The target is a CARD domain-containing protein from Gadiformes: MEELSRIRADFVQKVPMPFIKGLLDDLWQTKVLSTEDKDSVMENQTSKVDRARCLIDMVMGKGKRASQMMVDSMKVRDMELCISLGLIPSPLPGVGLI

The starting nanobody, numbered sequentially rather than by an antibody scheme: EVQLVESGGGLVQPGGSLTLSCAASGFTFAPPIMAWYRQAPGKKRELVAGILFNGITDYMDSVKGRFTISRDNAKNSVYLQMNSLRAEDTAVYYCATGSLRDTSPFFSESNMDLWGQGTLVTVSS

Folding the sequences together gives this model.
């Protein structure tokens, strides 16, 4: 997905560990990531930055459908972070200003 | 090719129960959004209930407490348990899937990409 590629650098730097764990859970529950994939992100990496990098690169490598699922998971979990990353235009009409 | 196949519709007496099922075939991953809509003759199609991949749900006011939406991501299926059925629940029920294009509402029709053919529910005294 071009959206993930565009935001990759900011994602790696900005997203906190709880957000990464939440994304891993969502992507595992929806079968985008296998248990091995999820474990690889958490167990084979040692820093938040490396975990974020591993996650986003792995999802992009799985294709457009997987990438869109990650984008949707991010939108559900933290819309303000998505705006900060440039994933969502700010503010959106009809949502109400926060 | 991806498809949605509804089942479980039929004729039921007021106060009765039905369970609708929708199987999403051809999907490698669970859809982010699954929902049930209904359309009675001469009426607009309306959202009945929606469920996100993570279990977050929403219901139209008139079905709250009577209907329960659930999903099984392993089977790529969504279910609608309908209890305490009333004559006004008579409609064709459609399963739909989609993704979050913008951010709200989560279950708007504009987010839905794929629709089943529908299953008829008739509540008749």
């Amino acid at each position: 997905m071009e959206e993930l590629s565009r935001i990759r650098a900011d994602f790696v730097q900005k997203v906190p560990m709880p957000f990464i764990k939440g994304l891993l859970d969502d992507l595992w529950q929806t079968k985008v990531l296998s248990t091995e994939d999820k474990d690889s992100v958490m167990e084979n990496q040692t820093s938040k930055v490396d975990r974020a990098r591993c996650l986003i690169d792995m999802v992009m490598g799985k294709g457009k459908r997987a990438s869109q699922m990650m984008v949707d998971s991010m939108k559900v979990r933290d819309m303000e972070l998505c705006i900060s990353l440039g994933l969502i235009p700010s503010p959106l009409p009809g949502v109400g200003l926060i | 090719e991806v498809q949605l196949v509804e089942s479980g519709g039929g004729l039921v007496q007021p106060g009765g129960s039905l369970t609708l099922s929708c199987a999403a075939s051809g999907f490698t991953f669970a859809p982010p959004i699954m929902a049930w809509y209904r359309q009675a003759p001469g009426k607009k199609r309306e959202l009945v209930a929606g469920i996100l991949f993570n279990g977050i749900t929403d219901y139209m006011d008139s079905v709250k407490g009577r209907f329960t939406i659930s999903r099984d991501n392993a089977k790529n299926s969504v279910y609608l348990q309908m209890n305490s059925l009333r004559a006004e629940d008579t409609a064709v029920y459609y399963c739909a899937t989609g993704s979050l294009r913008d951010t709200s509402p989560f279950f708007s029709e504009s987010n839905m990409d794929l629709w089943g053919q529908g299953t008829l529910v008739t509540v008749s005294s």

All structures and binding outcomes here come from computation, not from measurement.

The first variant changes the binder by P31A, S99D and L100F, and predicted binding is greatly impaired. In the starting design, binder Leu100 lies against target Asp72 and Lys75 and hydrogen-bonds to both through its backbone, while binder Pro31 only grazes target Arg65. An aspartate at 99 could be repelled by target Asp72, but the variant has no reliable pose to check this against. The starting design remains the reference.

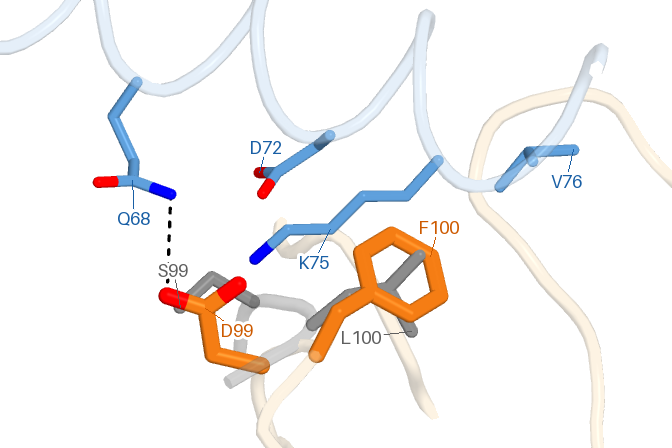
L100F and S99D near target Asp72 and Lys75, with old side chains in gray, new ones in orange and target residues in blue. Here and below, any dashes link polar atoms that lie close in one sampled model; the text goes by what most predictions agree on, which may be fewer bonds.

Judged against the reference, S99H with T103V confers improved predicted binding. In CDR3, Ser99 hardly reaches target Asp72, whereas the larger histidine rests on target Gln68. Val103 keeps the threonine's contacts with target Lys75 and Met79, and replacing a hydroxyl with a methyl plausibly suits the nonpolar methionine. Either change could be responsible, and both enter the reference.

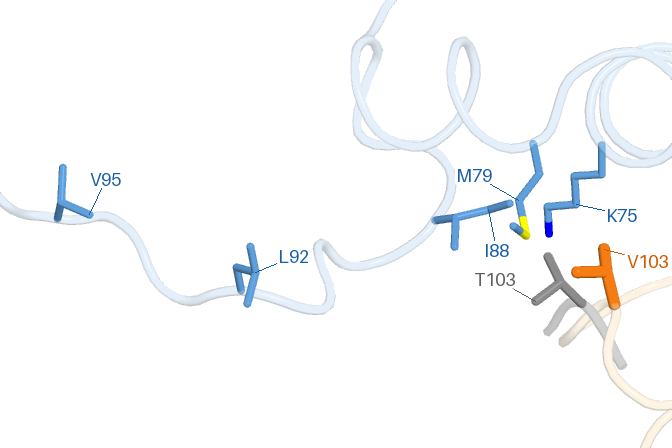
T103V beside target Lys75, Met79 and Ile88.

The combination F27D, H99R and L100I is predicted to stabilize the complex. In CDR1, Phe27 only brushes target Arg65, but Asp27 forms a salt bridge with it. Binder Arg99 keeps the contact with target Gln68 and adds a salt bridge to Asp72, although it sits near the like charge of Lys75. Binder Ile100 stays on target Asp72 and Lys75 and reaches Val76, giving up the backbone hydrogen bond to Asp72. Charge pairing is a likely source of the gain, and all three changes carry forward.

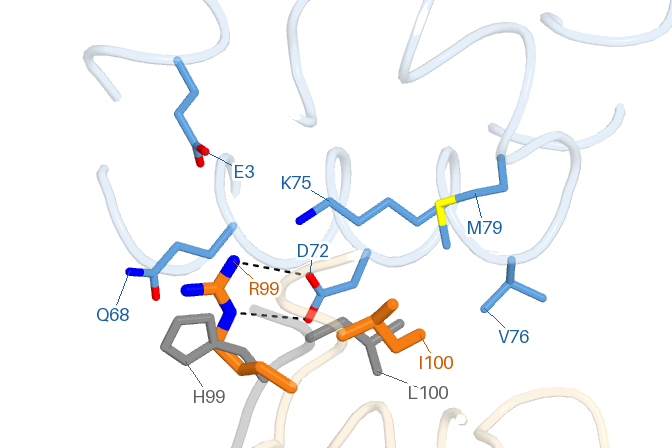
L100I and H99R among target Gln68, Asp72, Lys75 and Val76.

The binder is next changed by F29W, A30F and L52D. What follows is a severe predicted impairment, with no dependable pose. In the reference, binder Phe29 nestles among target Lys31, Val32, Arg65, Ala66 and Met69, and binder Ala30 pairs backbone to backbone with target Thr30. Larger rings may not fit there, and Asp52 would put a charge where the CDR2 leucine covers nonpolar target Val76. The reference stands.

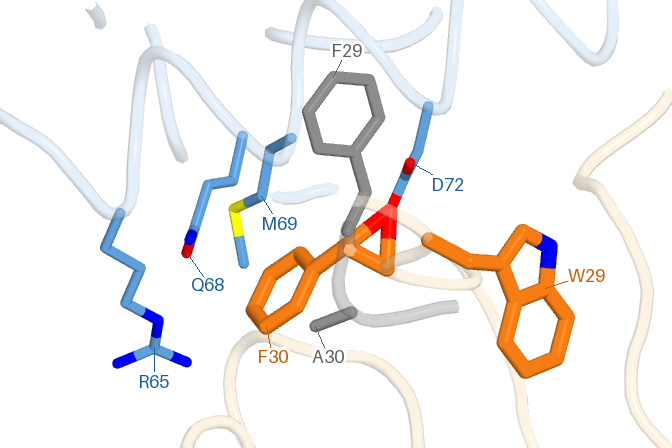
F29W and A30F near target Arg65, Gln68, Met69 and Asp72, with the old binder laid onto the new pose.

Relative to the reference, A30T with F106S confers much weaker predicted binding. A branched threonine may crowd the close backbone pairing with target Thr30, while serine removes the CDR3 ring that leans on target Val76. No trustworthy pose emerges, so both ideas rest on the old contacts alone, and neither change is kept.

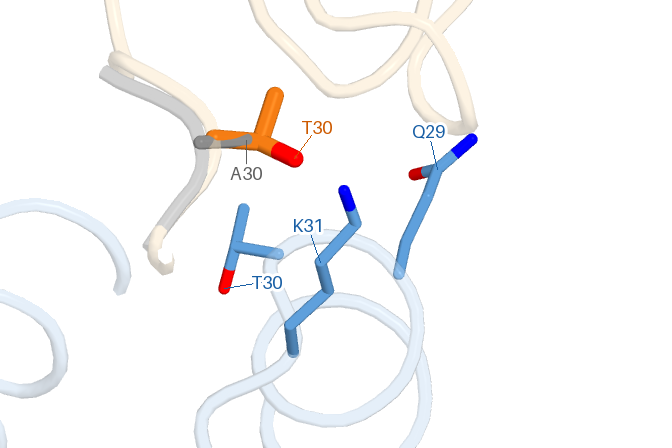
A30T beside target Gln29, Thr30 and Lys31.

The computed outcome of T28S, A30S and N111S is a strongly destabilized complex. Binder Ser28 loses the backbone hydrogen bond that threonine makes to target Lys31. However, Ser30 preserves the pairing with target Thr30, and binder position 111 has no lasting contact either way. CDR3 also loses a hydrogen bond to target Lys75 and its packing on Met79, while new contacts appear with target Gln29 and Ile88. This mixed picture doesn't fully explain so large a drop, and the variant is set aside.

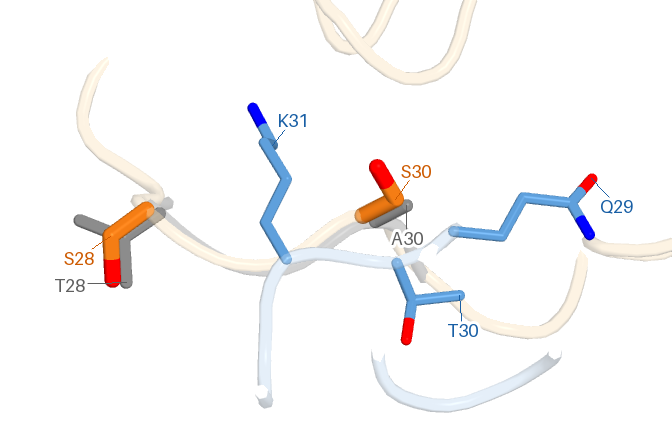
A30S and T28S alongside target Gln29, Thr30 and Lys31.

With R99Y and F106L in the binder, predicted binding falls sharply. Tyr99 lies against target Gln68 and Asp72 but cannot replace the arginine's salt bridge, and Leu106 fails to hold the phenylalanine's contact with target Val76. Binder Ile100 also comes off that valine. Lost charge pairing and thinner hydrophobic cover probably both matter, and the reference is unchanged.

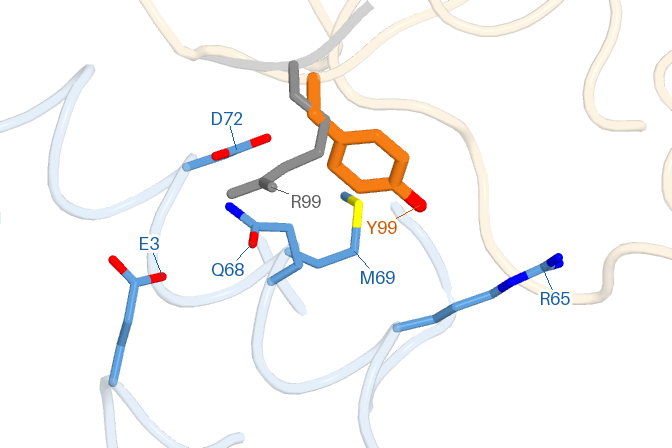
R99Y near target Gln68, Met69 and Asp72.

Compared with the reference, F29Q, F53S and D102W confer greatly diminished binding in the prediction. Binder Phe29 fills the patch around target Val32 and Ala66, and binder Phe53 spans target Asp26, Thr30, Ser73 and Val76, so polar replacements probably sacrifice much packing. Binder Asp102 only skims target Met79 and Ile88, and without a reliable pose the tryptophan's effect is unknown. None of these is retained.

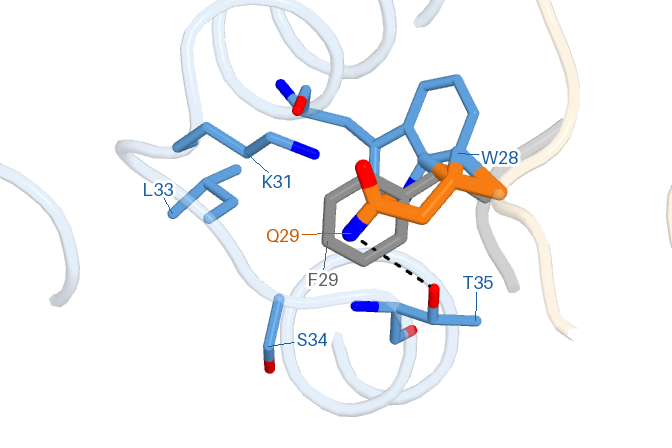
F29Q near target Trp28, Lys31 and Leu33, with the old binder laid onto the new pose.

Together, D27F, R99S and F106Y are predicted to destabilize the complex greatly. Phe27 packs against target Arg65 without pairing with its charge, and Ser99 scarcely reaches target Gln68 and Asp72, so both salt bridges disappear. Tyr106 sits on target Val76 as phenylalanine does, which makes the two reversions the likelier cause. The reference stays.

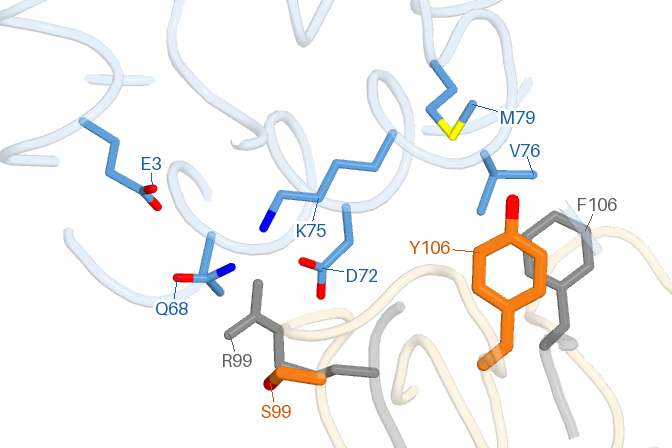
R99S and F106Y with target Gln68, Asp72, Lys75 and Val76.

The binder is changed by V103P, F106Y and M112I, and what follows is enhanced predicted binding. Pro103 keeps the valine's contact with target Met79 and extends to Ile88. Its ring suits that nonpolar pair and may also stiffen CDR3. Tyr106 stays on target Val76, while binder position 112 makes no steady contact before or after. Elsewhere, framework Asn73 gains a hydrogen bond to target Gln29, and binder Thr28 loses its bond to target Lys31. The credit can't be divided, and this variant becomes the reference.

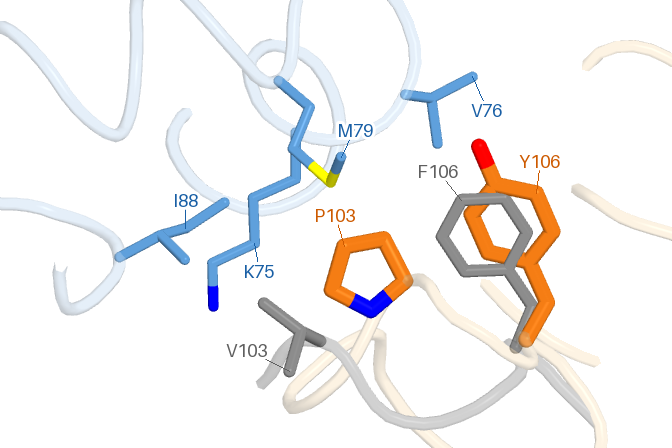
V103P and F106Y near target Val76, Met79 and Ile88, with the old binder laid onto the new pose.

Judged against this reference, F29Y with R101Y confers essentially no change in predicted binding. Tyr29 touches the same target residues as phenylalanine, suggesting that the site tolerates an added hydroxyl. Tyr101 only grazes target Lys75, to which the arginine makes a backbone hydrogen bond. The changes may be individually neutral or may offset each other, and neither is adopted.

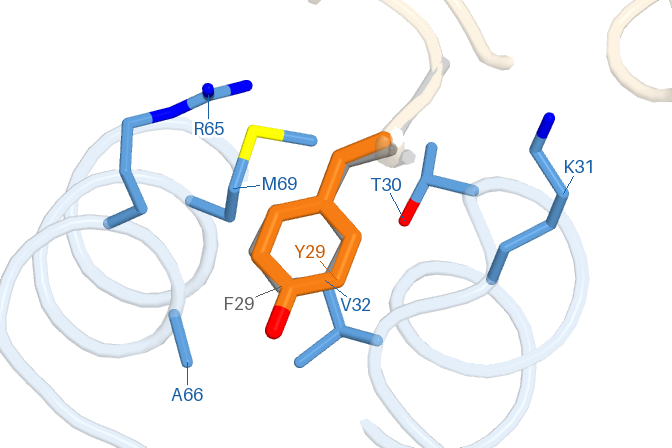
F29Y among target Lys31, Val32, Arg65, Ala66 and Met69.

The modelled outcome of D58G, I100P and I112M is a far less stable complex. In the current reference, binder Ile100 makes backbone hydrogen bonds to target Asp72 and Lys75. Proline, which lacks an amide hydrogen and restricts the backbone, loses both, and the neighboring bond from binder Arg101 goes too. That seems the likeliest cause, since Gly58 merely brushes target Ile98 and binder Met112 has no steady contact. The variant is dropped.

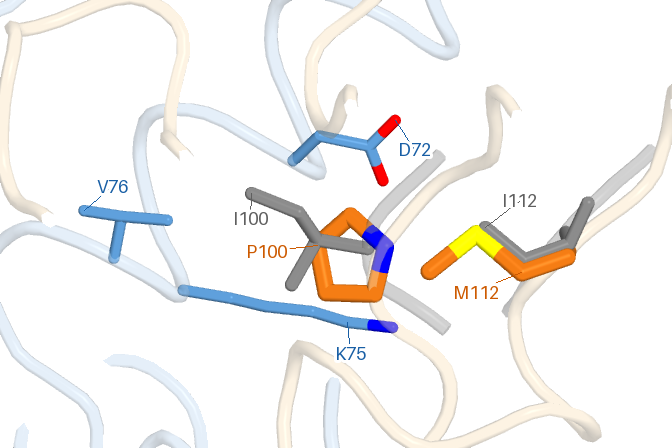
I100P and I112M, shown with target Asp72, Lys75 and Val76.

Changing the binder by R99L, I100V and R101F brings a large predicted impairment. This stretch of CDR3 normally supplies the salt bridge to target Asp72 and backbone hydrogen bonds to Asp72 and Lys75. An entirely hydrophobic run plausibly suits that charged surface poorly, though no convincing pose is available to show it. The reference holds.

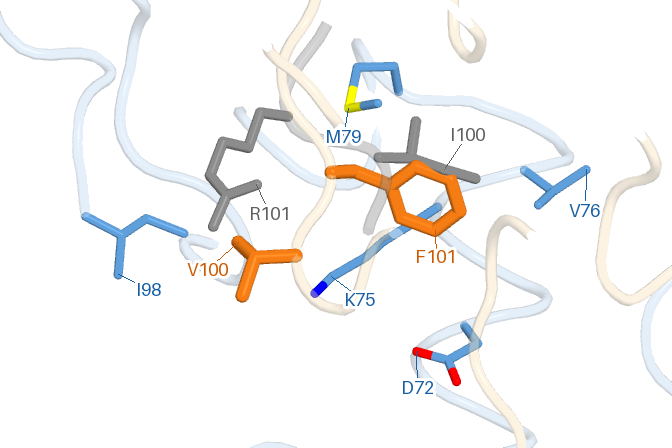
I100V and R101F near target Asp72, Lys75 and Val76, with the old binder laid onto the new pose.

Set against the reference, R99S, I100L and P103T confer much poorer predicted binding. Ser99 gives up the salt bridge to target Asp72, and Thr103 touches target Lys75 and Met79 but not Ile88. Binder Leu100 retains its backbone hydrogen bonds but stops packing against target Lys75. Those bonds apparently cannot make up for the lost side-chain contacts, and the reversions are discarded.

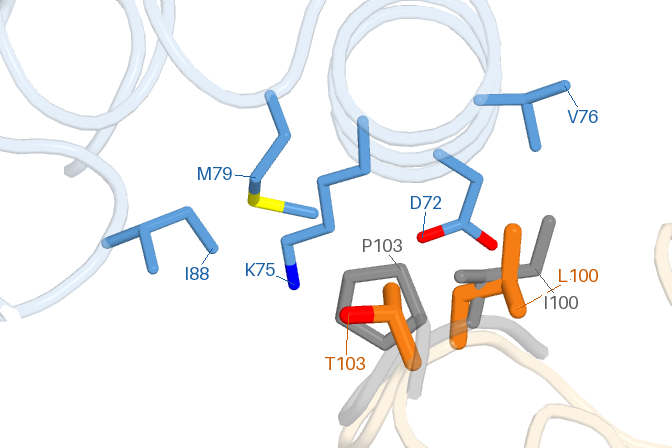
I100L and P103T beside target Asp72, Lys75, Met79 and Ile88.

F29G with I56M is computed to destabilize the complex severely. Gly29 loses all the packing of the phenylalanine, and CDR1 also loses its salt bridge to target Arg65 and its backbone pairing with Thr30. This suggests that the ring holds the surrounding loop in place. Binder Ile56 has only a glancing contact with target Val76 to lose, so it probably matters less. Neither change carries forward.

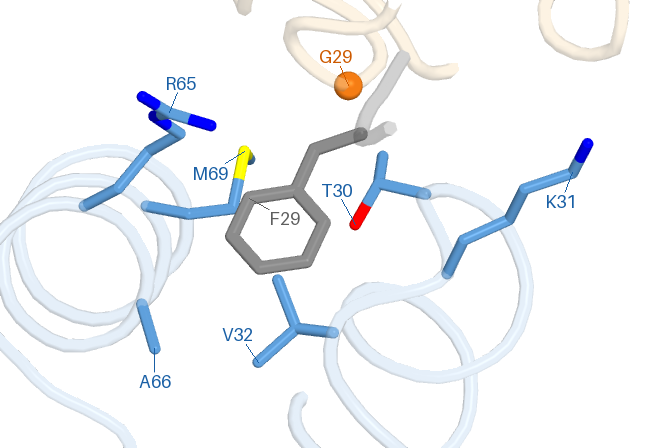
F29G among target Thr30, Lys31, Val32, Arg65, Ala66 and Met69.

The binder is changed by D27F, R99S and Y106F, and predicted binding is impaired. Phe27 makes no lasting contact and Ser99 hardly meets target Asp72, so both salt bridges are again absent. Phe106 still covers target Val76, which points to the missing charges more than the missing hydroxyl. The reference is kept.

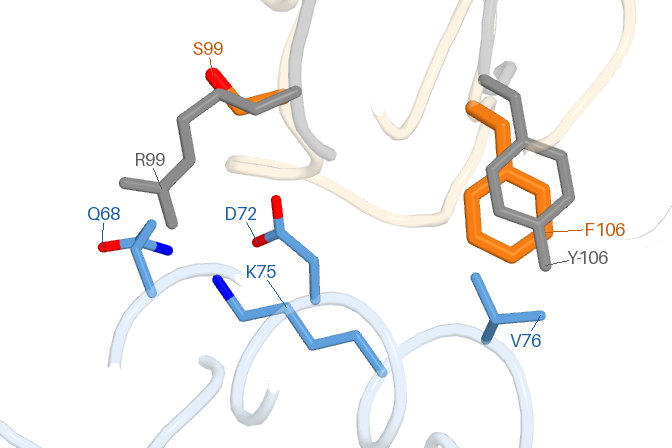
R99S and Y106F near target Gln68, Asp72, Lys75 and Val76.

Relative to the reference, F53H, R99L and R101W confer far weaker modelled binding. His53 gains a hydrogen bond to target Asp26 and stays on Thr30, but leaves Ser73 and Val76. Binder Leu99 and Trp101 make no steady contact, so their links to target Asp72 and Lys75 vanish, and the pose shifts. The new hydrogen bond seems a poor trade for all this, and the variant is not kept.

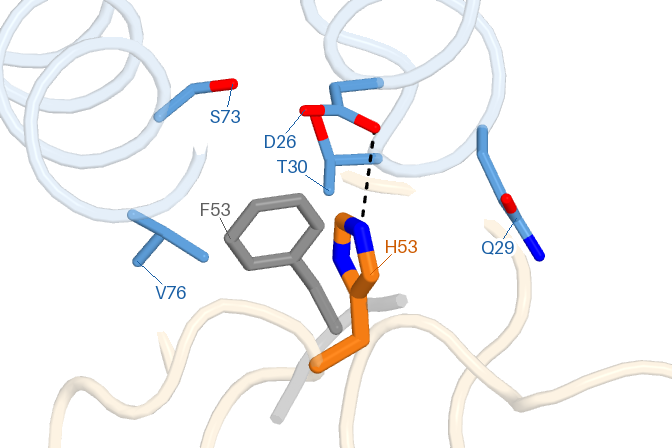
F53H with target Asp26, Thr30, Ser73 and Val76.

The predicted outcome of D27F with I100L is a greatly destabilized complex. Phe27 forfeits the salt bridge to target Arg65, and Leu100 rests on target Val76 instead of bonding to Asp72 and Lys75. Leucine does make those backbone bonds in other designs, so their loss here may reflect the combination more than leucine itself. The reference remains in place.

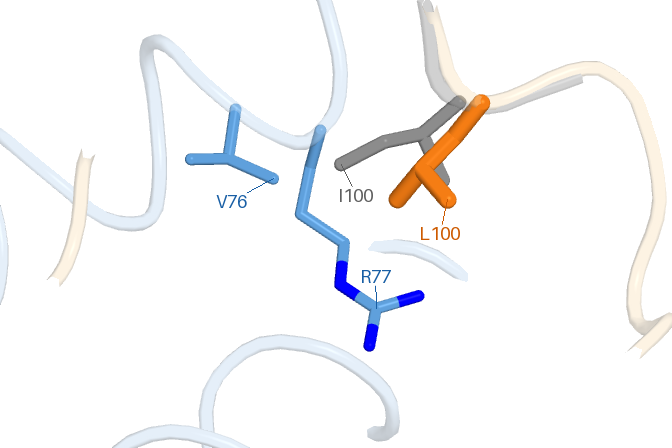
I100L near target Val76 and Arg77, with the old binder laid onto the new pose.

The best design overall carries F27D, S99R, L100I, T103P, F106Y and M112I, has a confidently modelled interface, and is predicted to bind far better than the start: EVQLVESGGGLVQPGGSLTLSCAASGDTFAPPIMAWYRQAPGKKRELVAGILFNGITDYMDSVKGRFTISRDNAKNSVYLQMNSLRAEDTAVYYCATGRIRDPSPYFSESNIDLWGQGTLVTVSS

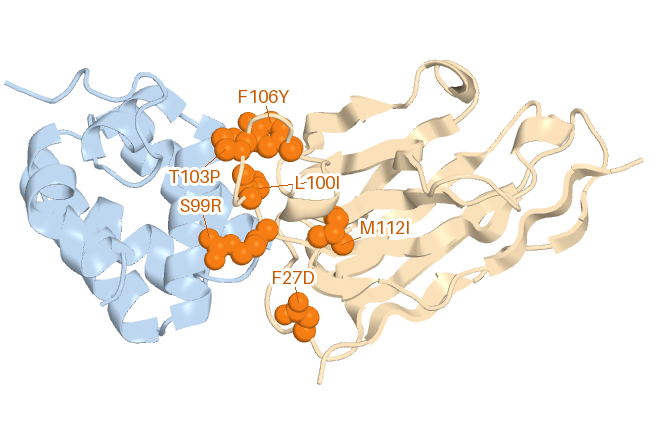
The whole final complex, with the target in pale blue, the binder in pale orange and side chains that differ from the start as orange spheres.

For this target, the predictions favor hydrophobic packing supported by complementary charges. On the binder, that means phenylalanine or tyrosine at 29 for the patch around target Val32, Ala66 and Met69, and a small alanine at 30 beside target Thr30. Binder Leu52, Phe53 and an aromatic residue at 106 cover target Val76, while a compact, nonpolar Pro103 meets target Met79 and Ile88. The favored charges are Asp27 opposite target Arg65 and Arg99 opposite target Asp72. Binder position 100 does best as isoleucine, with its backbone free to hydrogen-bond, and framework Asn73, Ala74 and Asn76 add hydrogen bonds around target Gln29 and Lys31.

The predictions disfavor removing the salt bridges, placing small or polar residues at 29 or 53, enlarging 30, charging 52, putting proline at 100 or losing the ring at 106. Because every variant combines changes, these preferences are inferences, firmest where several variants agree.